User: The target is the Stage 0 sporulation protein A homolog from Eubacteriales.

Target sequence: MAYRIGICDDDPTAAQGLRDMVADWAKDTGIPCDIRLFPSAEAFLFAYADEKSYDILLLDVEMSGMDGISLARHLRCDNCRAQIIFITSHFEFVGDGYEVDALHYLTKPVAAQKLHTVLTRAAKRLATEPPSLLISCEGEMRKIYESDILYAESFLHDLVIHTKDGEYRIKGNIS

Starting nanobody, numbered sequentially: DVQLQASGGGSVQAGGSLRLSCVASQNVNSFLSVGWYRQVPGSQRERVALIVYTATEYAGSVEGRFTISRDNAKNSIYLQMNNLKPEDSAVYYCRADFGREYWGQGTQVTVSS

In silico complex, binder last:
């Protein structure tokens, strides 16, 4: 089964370079991949709206319009479970990447060896991660593993998920 | 669970205008995307207009004639349809993405020549 890999970078030369490195990694590892390039976060989101099955995303942090961190936040709010690798010219965004459960940051110019190491880690993580649910709970995104869920119940417009570690209330629609 | 209530459809002569409205049960800026799709019986549902973040995209067949907008104060998404053509006749559905896809019930637009 092929991994679907998206690359978002508004510099077409950089995007093609990343595509070539990913293709070399796929050839070297024998892992089939479907690689698509997007010139902006918005271009990605327009395509993503109708097809939400990405496994790995390489996101340039410094893009005009919506930046890569903001894109990742939106994707996590939409229950996107893709492994996210940020590409950046600067390290000042490292804290923000942690907030969106990013796998790694790579600095420009990207070294192929480093990218290949991180892609191999992403593939291993995809193969071994247990089923989970990403929920918005009181303005925070939380990951809940399905194996930790005991049961769920409704209270009017709220859904309450009971887990081994406690309860999470998902605020519903109030009209 | 997100609820979407679409309205504003009807019958109009070619060259006329209609404005579709979709009231959401929550703030429309909280959605990843909001849009309008349309479907003619026997055909696939077609994307007409979509807002993601601050950007919009239109189907080529409606660009320049249709305008999508949103009003967060009213929890509403709109589609202004100008210079309507018979080929615009369809059931129009609003859509919002918030963890999954939510669809309105649809509103019929009929354009007579």
């Amino acid at each position: 089964m092929a991994y679907r890999i998206g690359i978002c970078d508004d510099d077409p030369t950089a995007a093609q370079g990343l595509r070539d490195m990913v293709a070399d990694w796929a050839k070297d590892t024998g892992i089939p991949c479907d690689i698509r390039l997007f010139p902006s976060a918005e271009a990605f989101l327009f395509a993503y709206a109708d097809e939400k099955s990405y496994d790995i995303l390489l996101l340039d942090v410094e893009m005009s319009g919506m930046d890569g961190i903001s894109l990742a936040r939106h994707l996590r709010c939409d229950n996107c479970r893709a492994q996210i690798i940020f590409i950046t010219s600067h390290f000042e965004f490292v804290g923000d990447g942690y907030e969106v459960d990013a796998l790694h940051y790579l600095t420009k110019p990207v070294a192929a060896q480093k990218l290949h190491t991180v892609l191999t880690r992403a593939a291993k993580r995809l193969a071994t991660e247990p089923p989970s649910l990403l929920i918005s709970c009181e303005g925070e995104m939380r990951k809940i593993y399905e194996s930790d869920i005991l049961y769920a119940e409704s209270f009017l417009h709220d859904l309450v998920i009971h887990t081994k570690d406690g309860e999470y209330r998902i605020k519903g629609n109030i009209s | 669970d997100v609820q979407l209530q679409a309205s504003g459809g009807g019958s109009v002569q070619a060259g006329g205008s209609l404005r579709l409205s979709c009231v959401a049960s929550q703030n429309v800026n909280s959605f990843l995307s909001v849009g309008w799709y349309r479907q003619v019986p026997g055909s696939q549902r077609e994307r007409v207009a979509l807002i993601v973040y601050t950007a919009t995209e239109y189907a080529g067949s409606v660009e320049g004639r249709f305008t999508i907008s949103r009003d967060n104060a009213k929890n509403s998404i709109y589609l202004q349809m100008n210079n309507l053509k018979p080929e615009d006749s369809a059931v129009y559905y609003c859509r919002a993405d918030f963890g999954r896809e939510y669809w309105g019930q649809g509103t019929q637009v009929t354009v007579s020549s």

Reply: All structures and effects here come from comparing computed models of the interface, and none is measured.

User: The first round makes the swap p.Arg100Val in the binder's CDR3. What happens?

Reply: It is predicted to weaken binding. Arg100 grazes target Asp78, whereas valine, in a shifted pose, only brushes target Ser175. Losing a positive charge near an acidic residue may be the cost. The starting design remains the baseline.

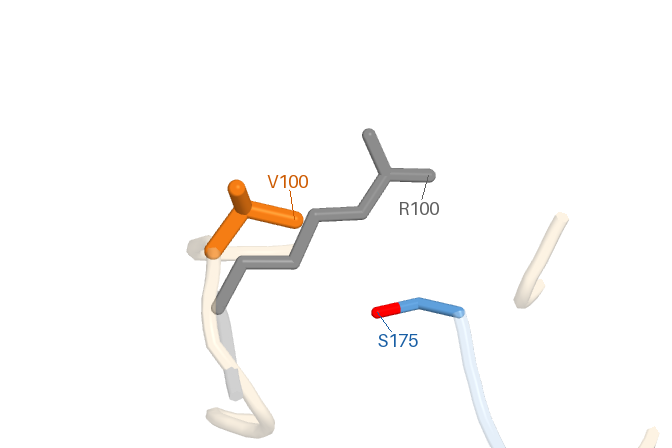
The swap p.Arg100Val, with the old side chain gray, the new one orange and target Ser175 blue. Throughout, dashed lines are the polar contacts of just the one model drawn; only those that persist from model to model count as bonds in the text.

User: What about p.Thr56Ser in CDR2?

Reply: Affinity is expected to stay about the same, so the swap is not kept. Although the pose moves, both residues only skim target Phe46, suggesting that threonine's extra methyl group contributes little.

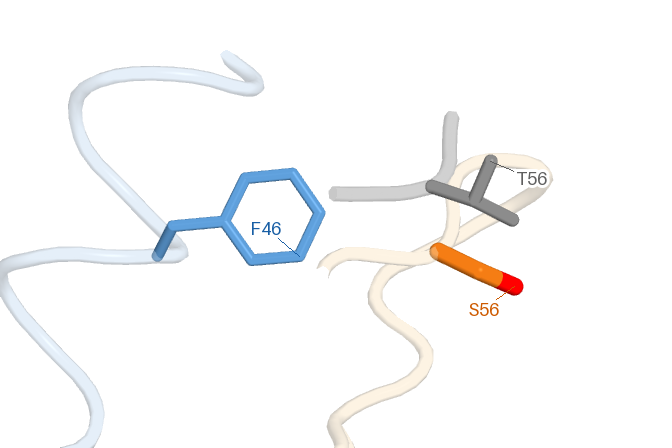
The swap p.Thr56Ser beside target Phe46.

User: And p.Val52Phe, in the same loop?

Reply: This variant is expected to be a much weaker binder. Val52 nestles against target Glu42, Leu45 and Phe46, but with phenylalanine the binder cannot be placed reliably. The ring is probably too large for the space against this helix.

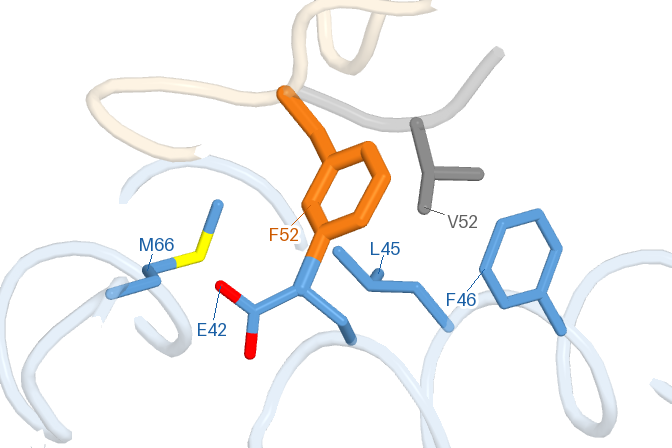
The swap p.Val52Phe with target Glu42, Leu45, Phe46 and Met66.

User: How does p.Glu101Gln in CDR3 fare?

Reply: Predicted binding is essentially unchanged, and the baseline stands. Glu101 lightly touches target Ala49 and Lys52. The neutral glutamine hydrogen-bonds to target Glu140 in an altered pose, so a new bond need not bring a net gain.

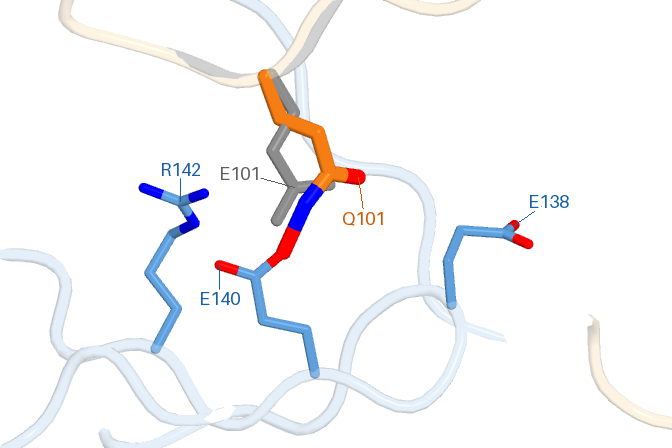
The swap p.Glu101Gln with target Glu138, Glu140 and Arg142, the old binder overlaid on the new pose.

User: What does p.Leu50Phe do in CDR2?

Reply: It is expected to reduce affinity. Leu50 rests on target Phe46. Phenylalanine keeps that contact and reaches target Ala49, while binder Arg47 also settles against Phe46. The pose shifts, however, and accommodating the ring may cost more than the added contacts return.

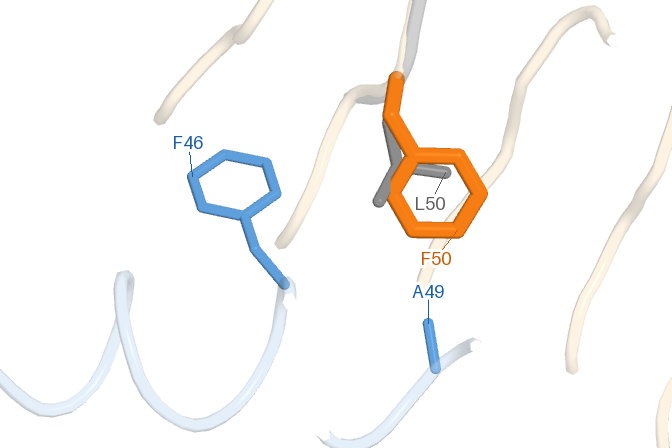
The swap p.Leu50Phe with target Phe46 and Ala49, overlaid in the new pose.

User: What comes of p.Ser33Phe in CDR1?

Reply: This swap is predicted to strengthen binding, and it enters the baseline. Serine hardly reaches target Ala49, whereas phenylalanine lies against target Leu45, Tyr48 and Ala49. The pose adjusts, and binder Arg95 gains packing against Ala49 too. The ring likely covers a hydrophobic patch of helix that the small, polar serine leaves exposed.

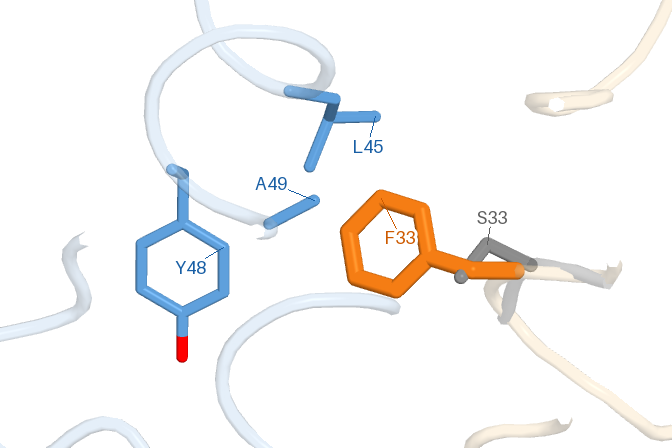
The swap p.Ser33Phe with target Leu45, Tyr48 and Ala49, overlaid in the new pose.

User: What if that position then takes p.Phe33Asn?

Reply: A large drop in affinity is expected. Asparagine hydrogen-bonds to target His74 in a shifted pose, but the ring's packing disappears, as does that of binder Arg95 on target Ala49. A polar bond seems a poor substitute for buried nonpolar surface.

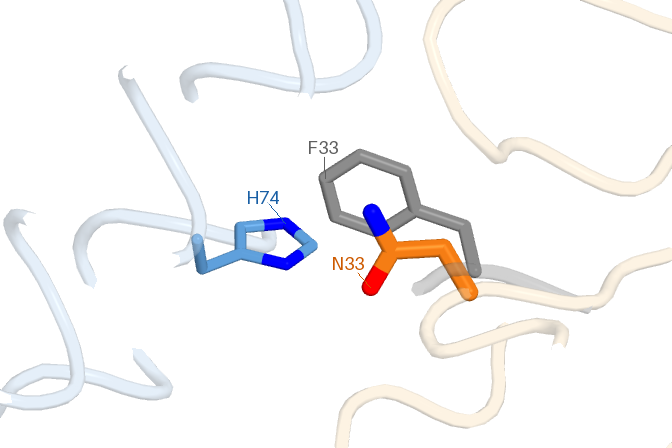
The swap p.Phe33Asn with target His74, overlaid in the new pose.

User: Back in CDR2, how about p.Leu50Val?

Reply: It is predicted to weaken binding sharply. Valine still meets target Phe46, and binder Tyr53 gains contact with target Glu42, but binder Phe33 loses its hold on target Leu45 and Tyr48. Since both shorter and bulkier residues do worse, leucine may have the shape that best seats the surrounding interface.

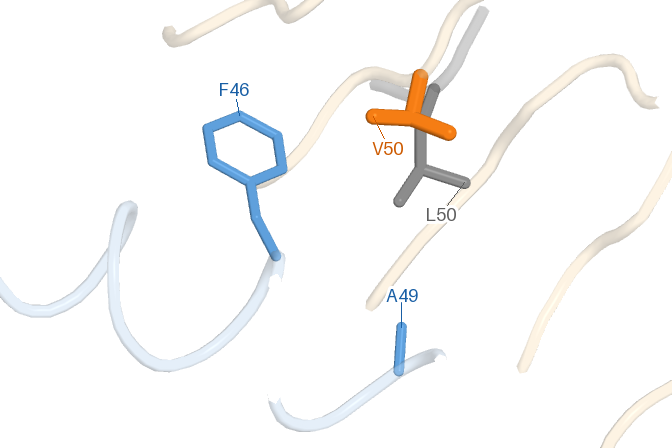
The swap p.Leu50Val near target Phe46 and Ala49.

User: And p.Val52Trp?

Reply: The result is expected to be a far weaker binder. In the baseline, valine fits against target Leu45 and Phe46, while tryptophan yields no dependable binding arrangement. This echoes phenylalanine at the same position and supports the idea of a tight space.

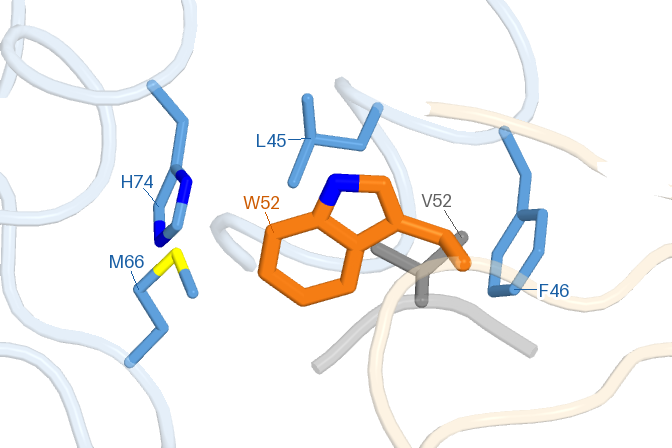
The swap p.Val52Trp with target Leu45, Phe46, Met66 and His74.

User: This round tries p.Arg95Phe in CDR3. What is the effect?

Reply: It is expected to reduce affinity greatly. Arg95 forms a salt bridge with target Asp50, leans on target Ala49 and hydrogen-bonds to its backbone. Phenylalanine makes no stable contact, and binder Tyr37 loses its hydrogen bond to Asp50 as well. That polar network apparently outweighs any repulsion between arginine and nearby target Lys52.

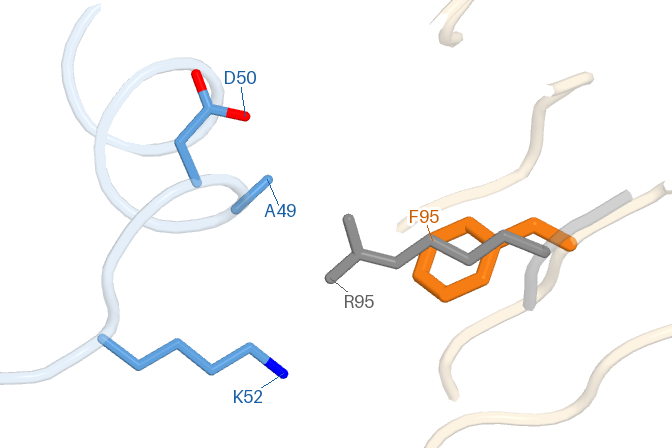
The swap p.Arg95Phe with target Ala49, Asp50 and Lys52.

User: What about p.Phe33Asp in CDR1?

Reply: Binding is predicted to weaken severely. Where phenylalanine covers target Leu45, Tyr48 and Ala49, aspartate leaves the binder without a trustworthy pose. Burying a carboxylate on this largely nonpolar patch would probably be costly, because it must shed its water.

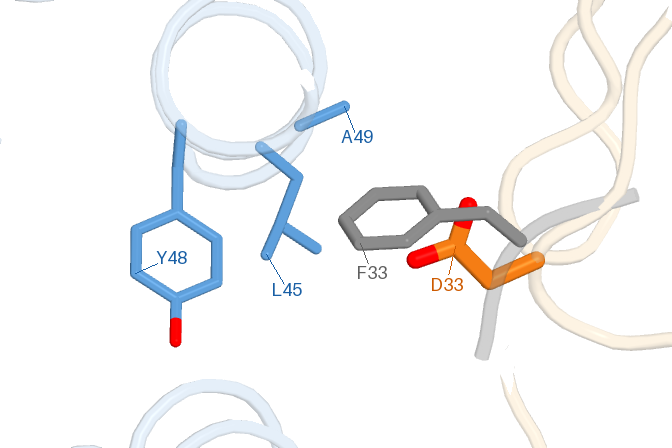
The swap p.Phe33Asp with target Leu45, Tyr48 and Ala49, the variant overlaid on the earlier pose.

User: How does p.Gly99Ser in CDR3 turn out?

Reply: Expected affinity holds level, so glycine stays. Either residue hydrogen-bonds to target Asn79 through its own backbone, which may explain why adding a small side chain hardly matters.

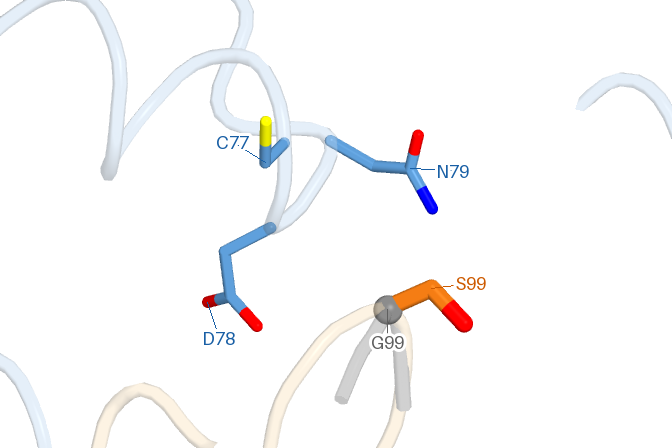
The swap p.Gly99Ser with target Cys77, Asp78 and Asn79, overlaid in the new pose.

User: And p.Glu57Met in CDR2?

Reply: This one is expected to be a weaker binder. Both side chains lie against target Phe46. Binder Leu32 gains packing with target Tyr48 and binder Gly99 a backbone hydrogen bond to target Asp78, while binder Arg95 loses its packing with target Ala49. These mixed changes do not clearly explain the decline.

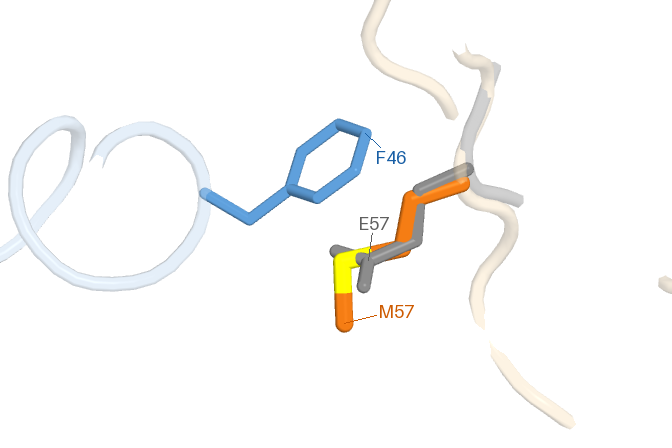
The swap p.Glu57Met beside target Phe46.

User: What follows from p.Arg100Tyr in CDR3?

Reply: The swap is predicted to weaken binding. In this baseline, arginine brushes target Asp78, Asp165 and Glu167, and tyrosine retains only the faint touch on Asp78. As with valine, the loss may reflect removing a positive charge from acidic surroundings.

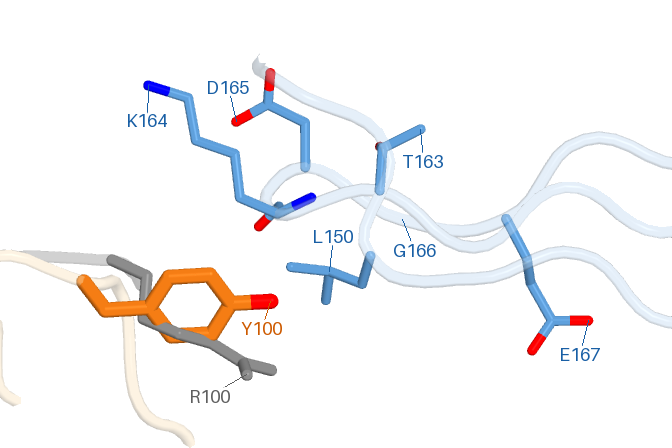
The swap p.Arg100Tyr with target Leu150, Thr163, Lys164, Asp165 and Glu167.

User: What does p.Thr56Arg do in CDR2?

Reply: No real change in binding is predicted, and the baseline keeps threonine. Arginine likewise only grazes target Phe46, though the backbones of binder Gly99 and target Cys77 gain a hydrogen bond. With serine also tolerated, this position looks peripheral.

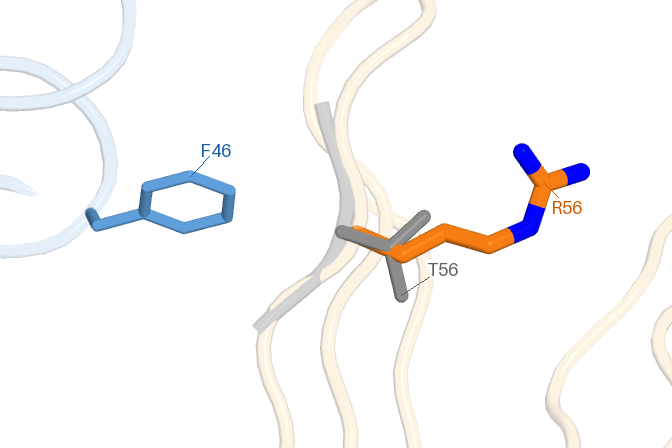
The swap p.Thr56Arg beside target Phe46, overlaid in the new pose.

User: How about p.Phe33Val in CDR1?

Reply: It is expected to reduce affinity. Valine makes no lasting target contact, and a new hydrogen bond from binder Arg100 to target Ser175 does not compensate. Though hydrophobic, valine seems too short to reach target Leu45, Tyr48 and Ala49 as the ring does.

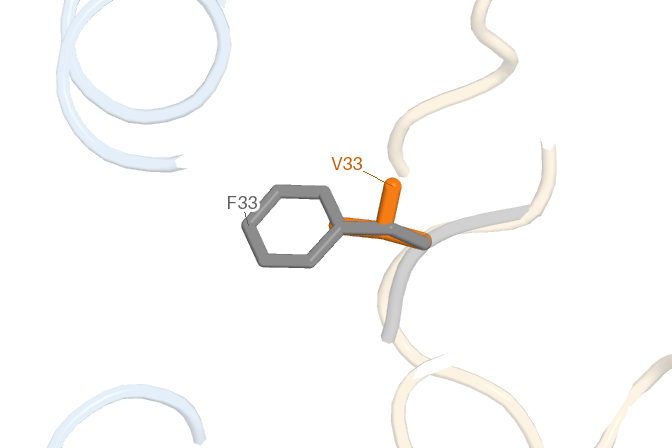
The swap p.Phe33Val overlaid in the new pose, with no target residue near enough to draw.

User: And p.Phe98Leu in CDR3?

Reply: It is expected to enhance affinity and joins the baseline. Phe98 has no consistent contact, whereas leucine tucks against target Cys77 and Asp78. The backbone hydrogen bond of binder Gly99 moves from target Asn79 to Asp78, and binder Arg95 gives up its packing with target Ala49. The smaller, more flexible side chain may fit this helix end better than a flat ring.

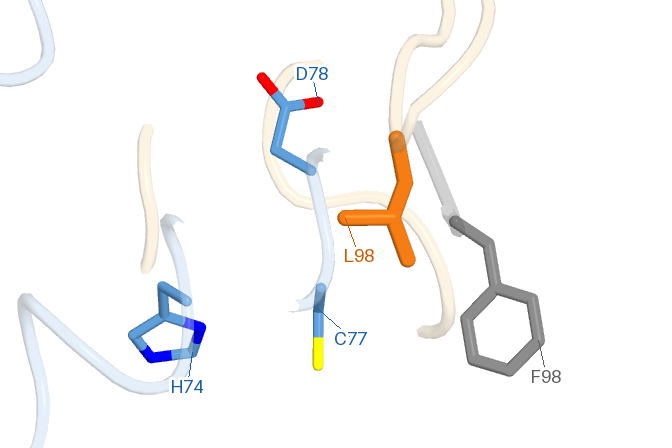
The swap p.Phe98Leu with target His74, Cys77 and Asp78.

User: Which design is best overall?

Reply: The one carrying p.Ser33Phe and p.Phe98Leu. It is expected to be a much stronger binder than the starting nanobody, and its interface is modelled with confidence.

Its sequence: DVQLQASGGGSVQAGGSLRLSCVASQNVNSFLFVGWYRQVPGSQRERVALIVYTATEYAGSVEGRFTISRDNAKNSIYLQMNNLKPEDSAVYYCRADLGREYWGQGTQVTVSS

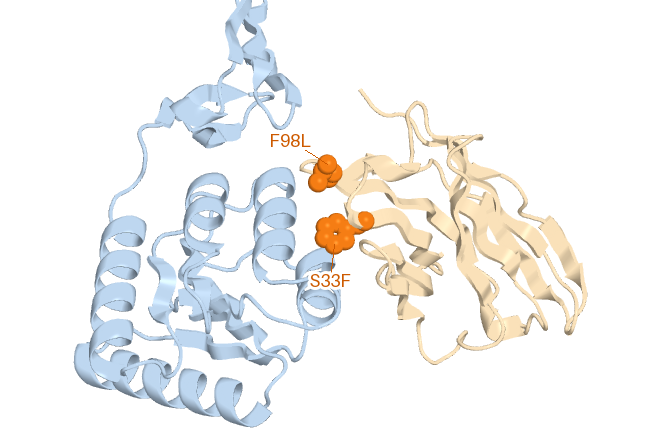
The whole final complex, with the target pale blue, the binder pale orange and the changed side chains as orange spheres.

User: So what does this target want from a binder?

Reply: The predictions favor closely fitted hydrophobic cover over the target helix spanning Leu45 to Ala49. On the binder, that means a large nonpolar ring at 33, leucine at 50 and compact valine at 52. They also favor keeping the polar network around target Asp50, supplied by binder Arg95 and by the framework's Tyr37 and Arg47, although those framework residues are never varied. Near target Cys77 and Asp78, the preferred binder has leucine at 98, a backbone hydrogen bond from 99 and arginine at 100.

The binder changes they disfavor are aromatic bulk at 50 or 52, shortening at 50, small or polar residues at 33, methionine in place of Glu57, and uncharged hydrophobic replacements for Arg95 or Arg100. The swaps tried at 56, 99 and 101 make little predicted difference.